# Tuning an antibody Fv against GrlR

The target is GrlR, a negative regulator of type III secretion, from an unclassified Candidatus Rokubacteria organism.

Target sequence: MGGNEVTLDALWTAEFQVRGGWTNGGVVVVENGRVFGGDRQYWYAGRLSLNQDGESISGHLKVVHYHGDRTAAFGDAGPVFSLEMQGTVLSPTAISGVLKRPGLGNLAFRLTKREEIS

Starting antibody Fv: VH: QVQLVQSGGEVKKPGASVKVSCKASGYTEKLNSISWVRQAPGQGLEWMGWINPYLNLIKYAQKVQGRVSMTIDTHTSTANMELRSLRSDDTAVYYCAKEFHLITEGGDLESRSVWGQGTTVTVSS VL: DVVMTQSPLSLPVTLGQPASISCRSSQSLDDSDGNTYLSWFQQRPGQSPRRLIYKVSNRDSGVPDRFSGSGSGTDFTLKISRVEAEDVGVYYCMQRINMISTFGGGTKVEIK

The two are predicted to dock like this:
Amino acid sequence: MGGNEVTLDALWTAEFQVRGGWTNGGVVVVENGRVFGGDRQYWYAGRLSLNQDGESISGHLKVVHYHGDRTAAFGDAGPVFSLEMQGTVLSPTAISGVLKRPGLGNLAFRLTKREEIS
Amino acid sequence: QVQLVQSGGEVKKPGASVKVSCKASGYTEKLNSISWVRQAPGQGLEWMGWINPYLNLIKYAQKVQGRVSMTIDTHTSTANMELRSLRSDDTAVYYCAKEFHLITEGGDLESRSVWGQGTTVTVSS
Amino acid sequence: DVVMTQSPLSLPVTLGQPASISCRSSQSLDDSDGNTYLSWFQQRPGQSPRRLIYKVSNRDSGVPDRFSGSGSGTDFTLKISRVEAEDVGVYYCMQRINMISTFGGGTKVEIK
């Protein structure tokens, strides 16, 4: 039942599709449309929101290398770059979509909700 | 390959109710939302409403607010639209429609809109 | 209560020539999420509607590139660069604001 406003606020884990399957990505927190998170090699900051079609999501992330080797998941995009996110809410706990990378091919992703934010 | 298959046509009297069903089949991810649109004979398209129960979102057109109910059974991928207190001007073809987003093997996002075949509802004395 | 007004209501066209259909909304369709939810649909005689264009200018999968959409704010246009016999039918624009949609009244395209 409901009457409550829809929110994407939560702690999410991310996976990226690479050759050979899905790889572990990182953890992100979404709160009031803001996204902060990272993985072992990159941190991310930006925005993510449900679009007004009520089904799709859009986002924009700044991605910054801070440690270790740069992974194949992001390719040779350099130490600082931007990603556009486009996706679909599949269930109360699942989002899937694509990351668009300037000058590179798209990268499929999926997010799984792990904890509510209060 | 995804299809929306609707229930058969109905003839109803004024004051009755009708329920139109819409079942998704094929390589359907999950039926998480559906739109309903009707078209009276010789007329244009009229949006009736949209529902996404996963996100607890339900929107109805003002003209039918209070007479319409929409549900999705996510286990059976079947949407239902019920219109109550029927009038002769509810005579129309009723369509369900769904937008699908699929990620290809190459990581591209495909967008498709799929419509059901339509269900004719005739309201006559 | 967003009203979508299409013109013309009837559009006789010559095969191989361009065609243009206008749609105007009673309020701006620019949205705070950076999208404009304006779609175009085609309904061939005796068939269910088919989406051609979403978000102003994006073609649906499998739609021929002779169809293009443009516009912003309150004024939108669907163009067919070279009309083919299979393009006969009624064309509708549709807006979506706050997850509520309304259709335009339709434009009937016929071959003269």

Binder residues are marked HC (heavy chain) or LC (light chain) and numbered sequentially along each chain. All structures and binding changes here are computational predictions, not observations.

The starting design sits across a target loop and its neighbouring strands. LC D31, D33, N35, Y37, R96 and M99 gather around target N51 to G54, while HC S33 and K98 meet target E55. HC Y54, L55, I103 and L109 lie along the target stretch from Q86 to V98. Each trial is compared with the baseline, the best design so far.

## Trial 1: HC Y54F

With HC Y54F, the binder is predicted to bind more tightly, and the swap joins the baseline. Both rings rest against target L90, S91 and P92. Dropping the hydroxyl may suit this partly nonpolar patch, but the unchanged contacts offer no clear explanation.

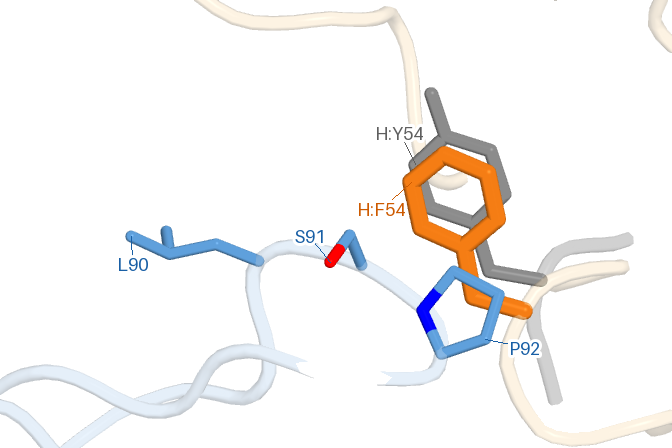
HC Y54F beside target L90, S91 and P92, with the old side chain gray, the new one orange and target residues blue. Only one of the repeated predictions is pictured each time, with dashes for its possible hydrogen bonds; the description keeps to bonds found in a majority of the models.

## Trial 2: HC N32P

Swapping in HC N32P is expected to leave a weaker binder, so the baseline stands. Asparagine hydrogen-bonds to the backbone of target V89. Proline, which has no hydrogen-bond donor, only grazes target L90, and HC F54 also loses its contact with that leucine.

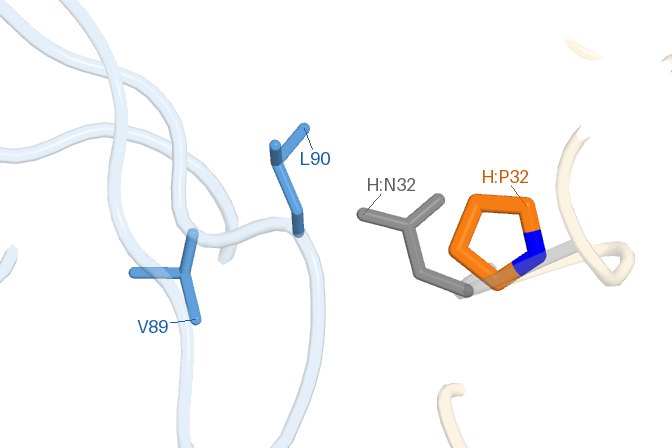
HC N32P beside target V89 and L90.

## Trial 3: LC M99A

Were the binder to take on LC M99A, the predicted result would be a large loss of binding, so methionine stays. The backbone hydrogen bond to target Q52 survives, but alanine no longer covers target G54. HC F54 and L55 also lose contact with target L90 and L50, respectively. New hydrogen bonds elsewhere on the loop apparently cannot replace this packing.

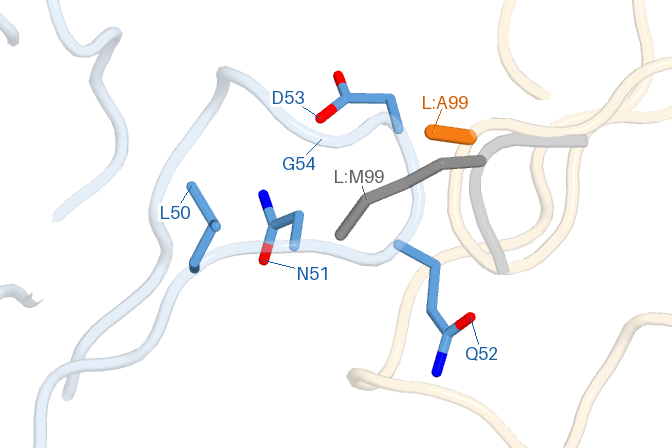
LC M99A beside target L50 to G54.

## Trial 4: HC N32Y

Computed affinity following HC N32Y turns out lower, and the swap is dropped. Tyrosine trades the hydrogen bond to target V89 for packing against L90 and S91, while HC F54 again loses target L90. Both replacements suggest that a small polar side chain fits better here.

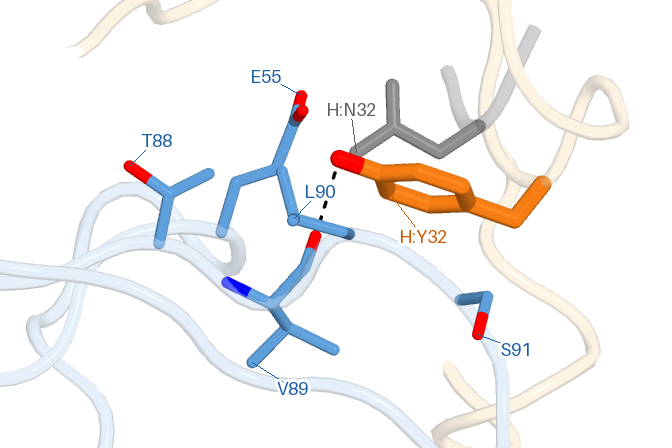
HC N32Y beside target E55 and T88 to S91.

## Trial 5: HC N56Q and HC D108I

Once HC N56Q and D108I are made, the modelled grip is looser than the baseline's, and neither is kept. HC N56Q gives up only a glancing contact with target N4, whereas isoleucine cannot reproduce the aspartate's hydrogen bond to target N106. That seems the likelier cost, although the pair cannot be separated.

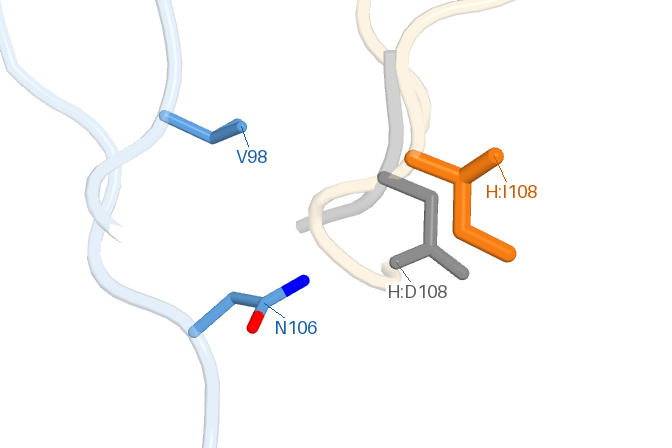
HC D108I beside target V98 and N106.

## Trial 6: HC G107R and LC Y37N

With HC G107R and LC Y37N, the binder is predicted to bind less tightly, so both are dropped. Arginine adds hydrogen bonds to target Q17 and N106 where glycine made little contact. However, asparagine barely reaches target Q52 and D53, which the tyrosine covered, and LC D33 loses its bond to target Q52. The losses at the loop may outweigh the gains.

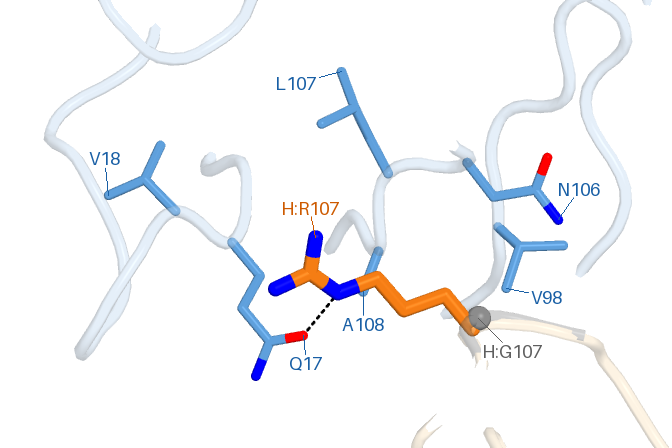
HC G107R beside target Q17, V98 and N106.

## Trial 7: HC S33D and HC I103A

Swapping in HC S33D and I103A is expected to leave a far weaker binder, and the baseline stands. The variant cannot be placed reliably, so its contacts are unknown. Aspartate might repel target E55, the serine's hydrogen-bond partner, while alanine might forfeit the isoleucine's packing against target G97 and V98.

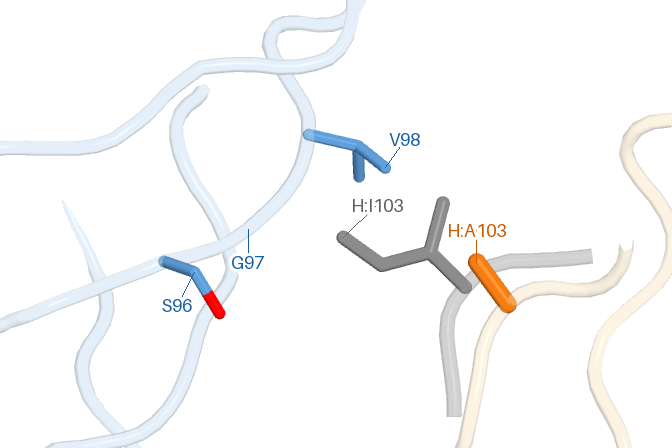
HC I103A, laid onto the baseline's pose, beside target S96, G97 and V98.

## Trial 8: HC I103L and LC N98T

Were the binder to take on HC I103L and LC N98T, predicted binding would fall, so neither is kept. Leucine keeps target G97 but exchanges V98 for W22 and A108. LC T98 gains a backbone hydrogen bond to target Q52, while HC W50 loses its hold on target E55. Side-chain branching may matter at HC 103, but neither swap is isolated.

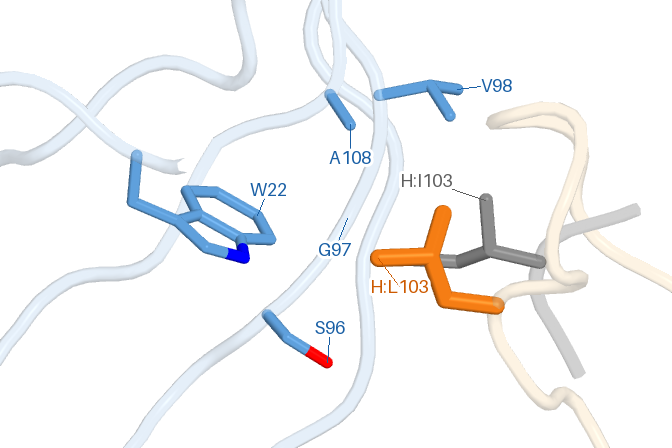
HC I103L beside target W22, G97, V98 and A108.

## Trial 9: LC M99R

Computed affinity following LC M99R turns out about unchanged, and the baseline keeps methionine. Arginine loses the backbone bond to target Q52 but forms a salt bridge with E5 and a hydrogen bond to the N51 backbone. Unlike alanine, it still covers target G54, suggesting that reach matters more here than charge.

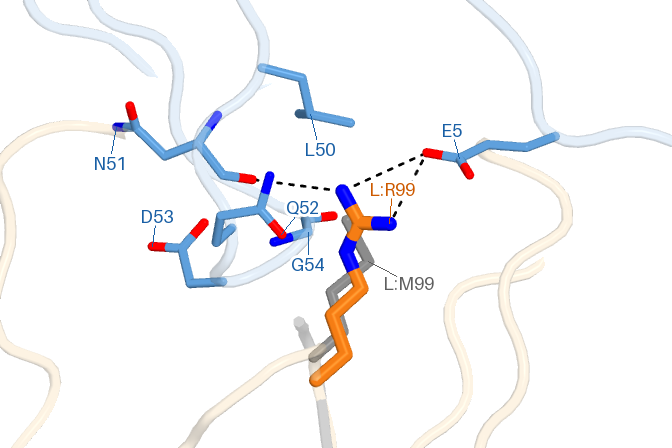
LC M99R beside target E5 and L50 to G54.

## Trial 10: LC R96N

Once LC R96N is made, the modelled grip is far looser, so arginine stays. It lies against target D53 and hydrogen-bonds to its backbone. The variant has no trustworthy bound structure, but short, neutral asparagine probably lacks both the reach and the charge that suit this acidic loop.

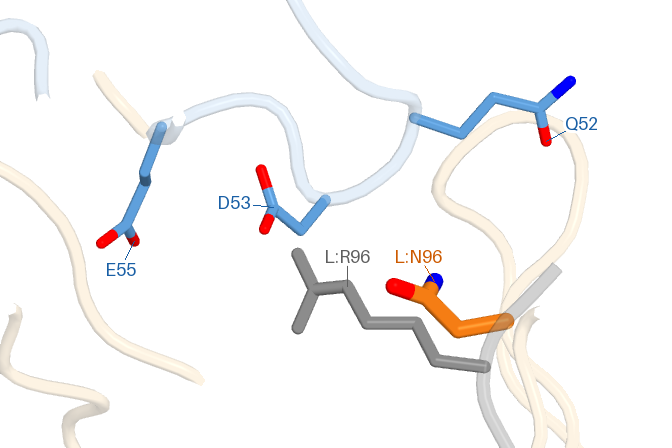
LC R96N beside target Q52, D53 and E55.

## Trial 11: HC F54Y and HC G107E

With HC F54Y and G107E, the binder is predicted to bind much less tightly, and both are dropped. The hydroxyl returns to the ring facing target L90 to P92, and a charged side chain replaces a glycine that skims target V98 and N106. Glutamate might constrain the binder's loop, but the variant's placement is too uncertain to tell.

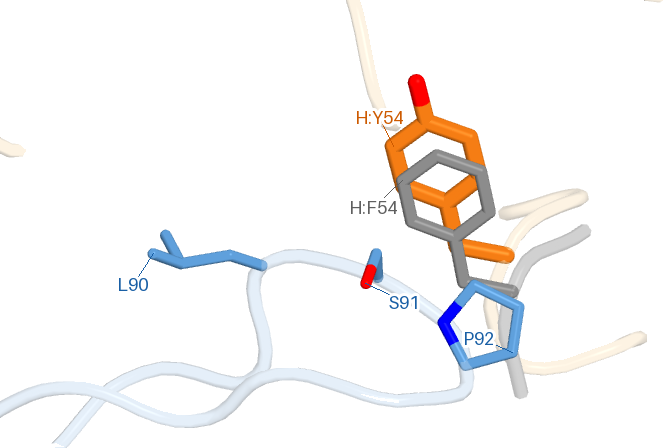
HC F54Y beside target L90, S91 and P92.

## Trial 12: HC S33N

Swapping in HC S33N is expected to leave a weaker binder, so serine stays. Both residues hydrogen-bond to target E55, leaving the loss unexplained by contacts. The larger amide may simply fit less comfortably.

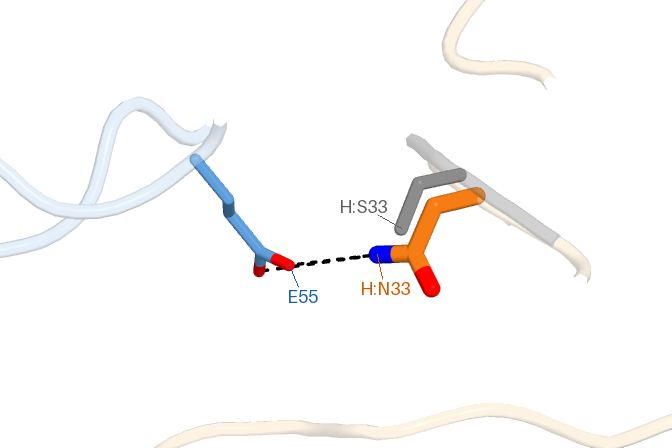
HC S33N beside target E55.

## Trial 13: HC F54Y and LC S32N

Were the binder to take on HC F54Y and LC S32N, predicted binding would hardly change, and the baseline stands. Tyrosine retains target L90, S91 and P92, while the LC swap loses a faint contact with target Q52. Given trial 1, either LC S32N compensates or phenylalanine's advantage depends on context.

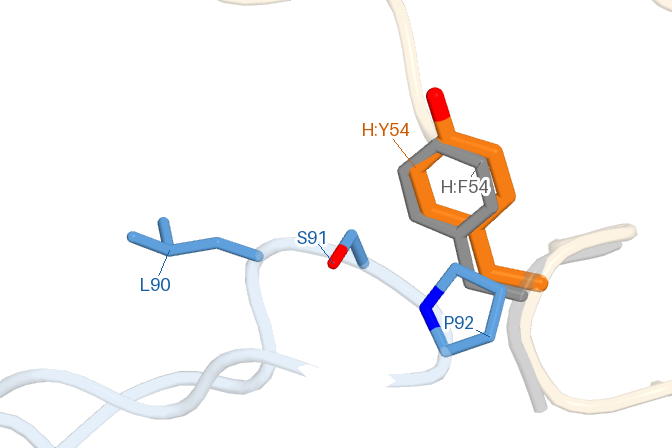
HC F54Y beside target L90, S91 and P92.

## Trial 14: HC L55S and HC L109I

Computed affinity following HC L55S and L109I turns out lower, and neither is kept. Serine touches target V6 instead of L50 and V89, and isoleucine meets target V98 instead of Q86 and G87. HC H101 also loses target T88. Reduced hydrophobic packing is a plausible cause, though either swap could be responsible.

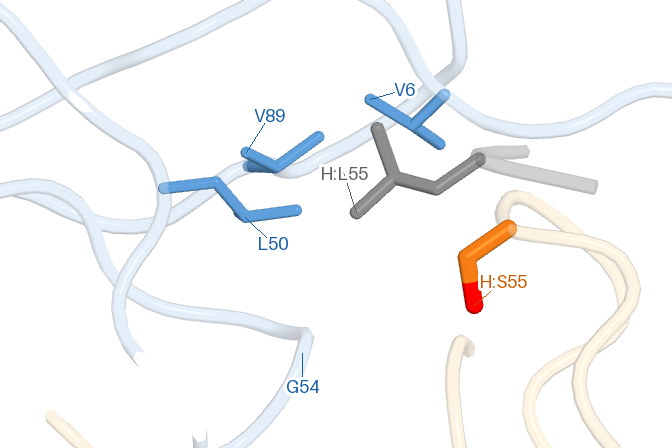
HC L55S beside target V6, L50, G54 and V89.

## Trial 15: HC H101K and LC D31N

Once HC H101K and LC D31N are made, the modelled grip is about as tight as before, so the baseline stands. Lysine rests on target T88 as histidine did, and asparagine takes over the aspartate's contact with target Q52. These contacts seem to tolerate altered charge, unless two effects cancel.

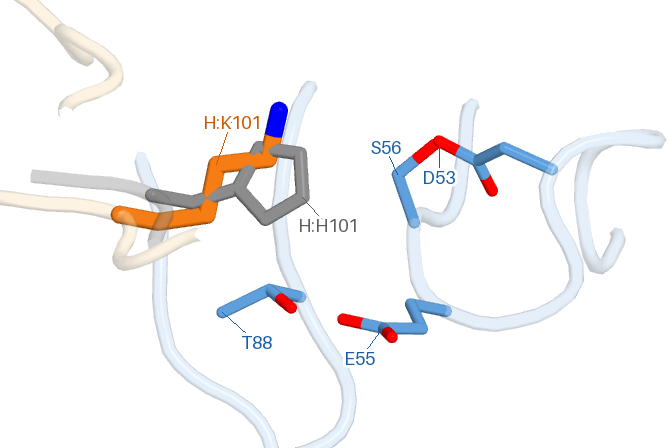
HC H101K beside target D53, E55, S56 and T88.

## Trial 16: HC K98R and HC D108E

With HC K98R and D108E, the binder is predicted to bind more tightly, and both join the baseline. Arginine gives up the lysine's salt bridge to target E55 and finds no lasting partner on the target. Meanwhile, HC N32 now bonds to target E55, and HC F54 gains target V89. The longer glutamate keeps the hydrogen bond to target N106 and adds a salt bridge to K100. That bridge may explain the gain, but the credit belongs to the pair.

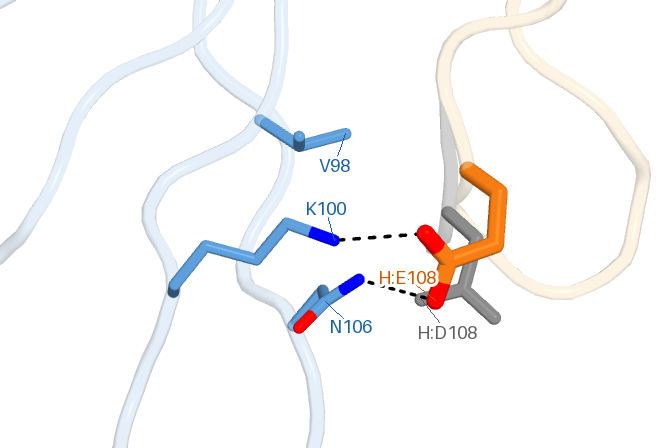
HC D108E beside target V98, K100 and N106.

## What GrlR wants from a binder

The best design carries HC Y54F, K98R and D108E. It is predicted to bind far better than the start, with moderate confidence in its interface.

Final sequence: VH: QVQLVQSGGEVKKPGASVKVSCKASGYTEKLNSISWVRQAPGQGLEWMGWINPFLNLIKYAQKVQGRVSMTIDTHTSTANMELRSLRSDDTAVYYCAREFHLITEGGELESRSVWGQGTTVTVSS VL: DVVMTQSPLSLPVTLGQPASISCRSSQSLDDSDGNTYLSWFQQRPGQSPRRLIYKVSNRDSGVPDRFSGSGSGTDFTLKISRVEAEDVGVYYCMQRINMISTFGGGTKVEIK

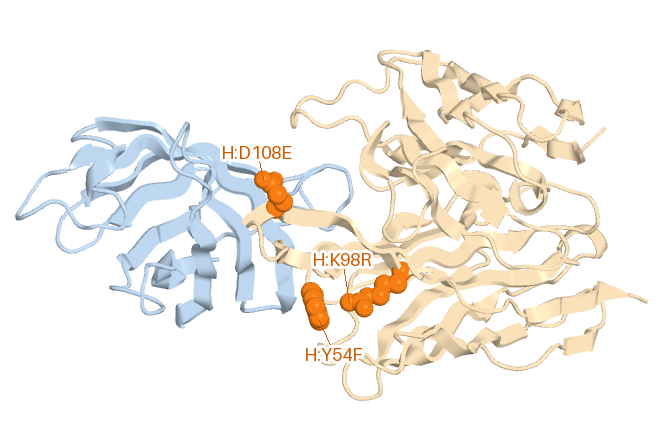
The final complex, with the target pale blue, the binder pale orange and side chains that differ from the start as orange spheres.

Around the target's N51 to E55 loop, the predictions favor arginine at LC 96, a long side chain at LC 99, probably tyrosine at LC 37, and the small polar pair HC N32 and S33. Along the strands, they favor hydrophobic cover from HC F54 and, judging from paired swaps, HC L55, I103 and L109. Near target K100 and N106, they favor glutamate at HC 108, tested only alongside HC R98.

They argue against shortening LC 96 or 99, enlarging HC 33, placing proline or tyrosine at HC 32, and giving up established packing for extra hydrogen bonds elsewhere.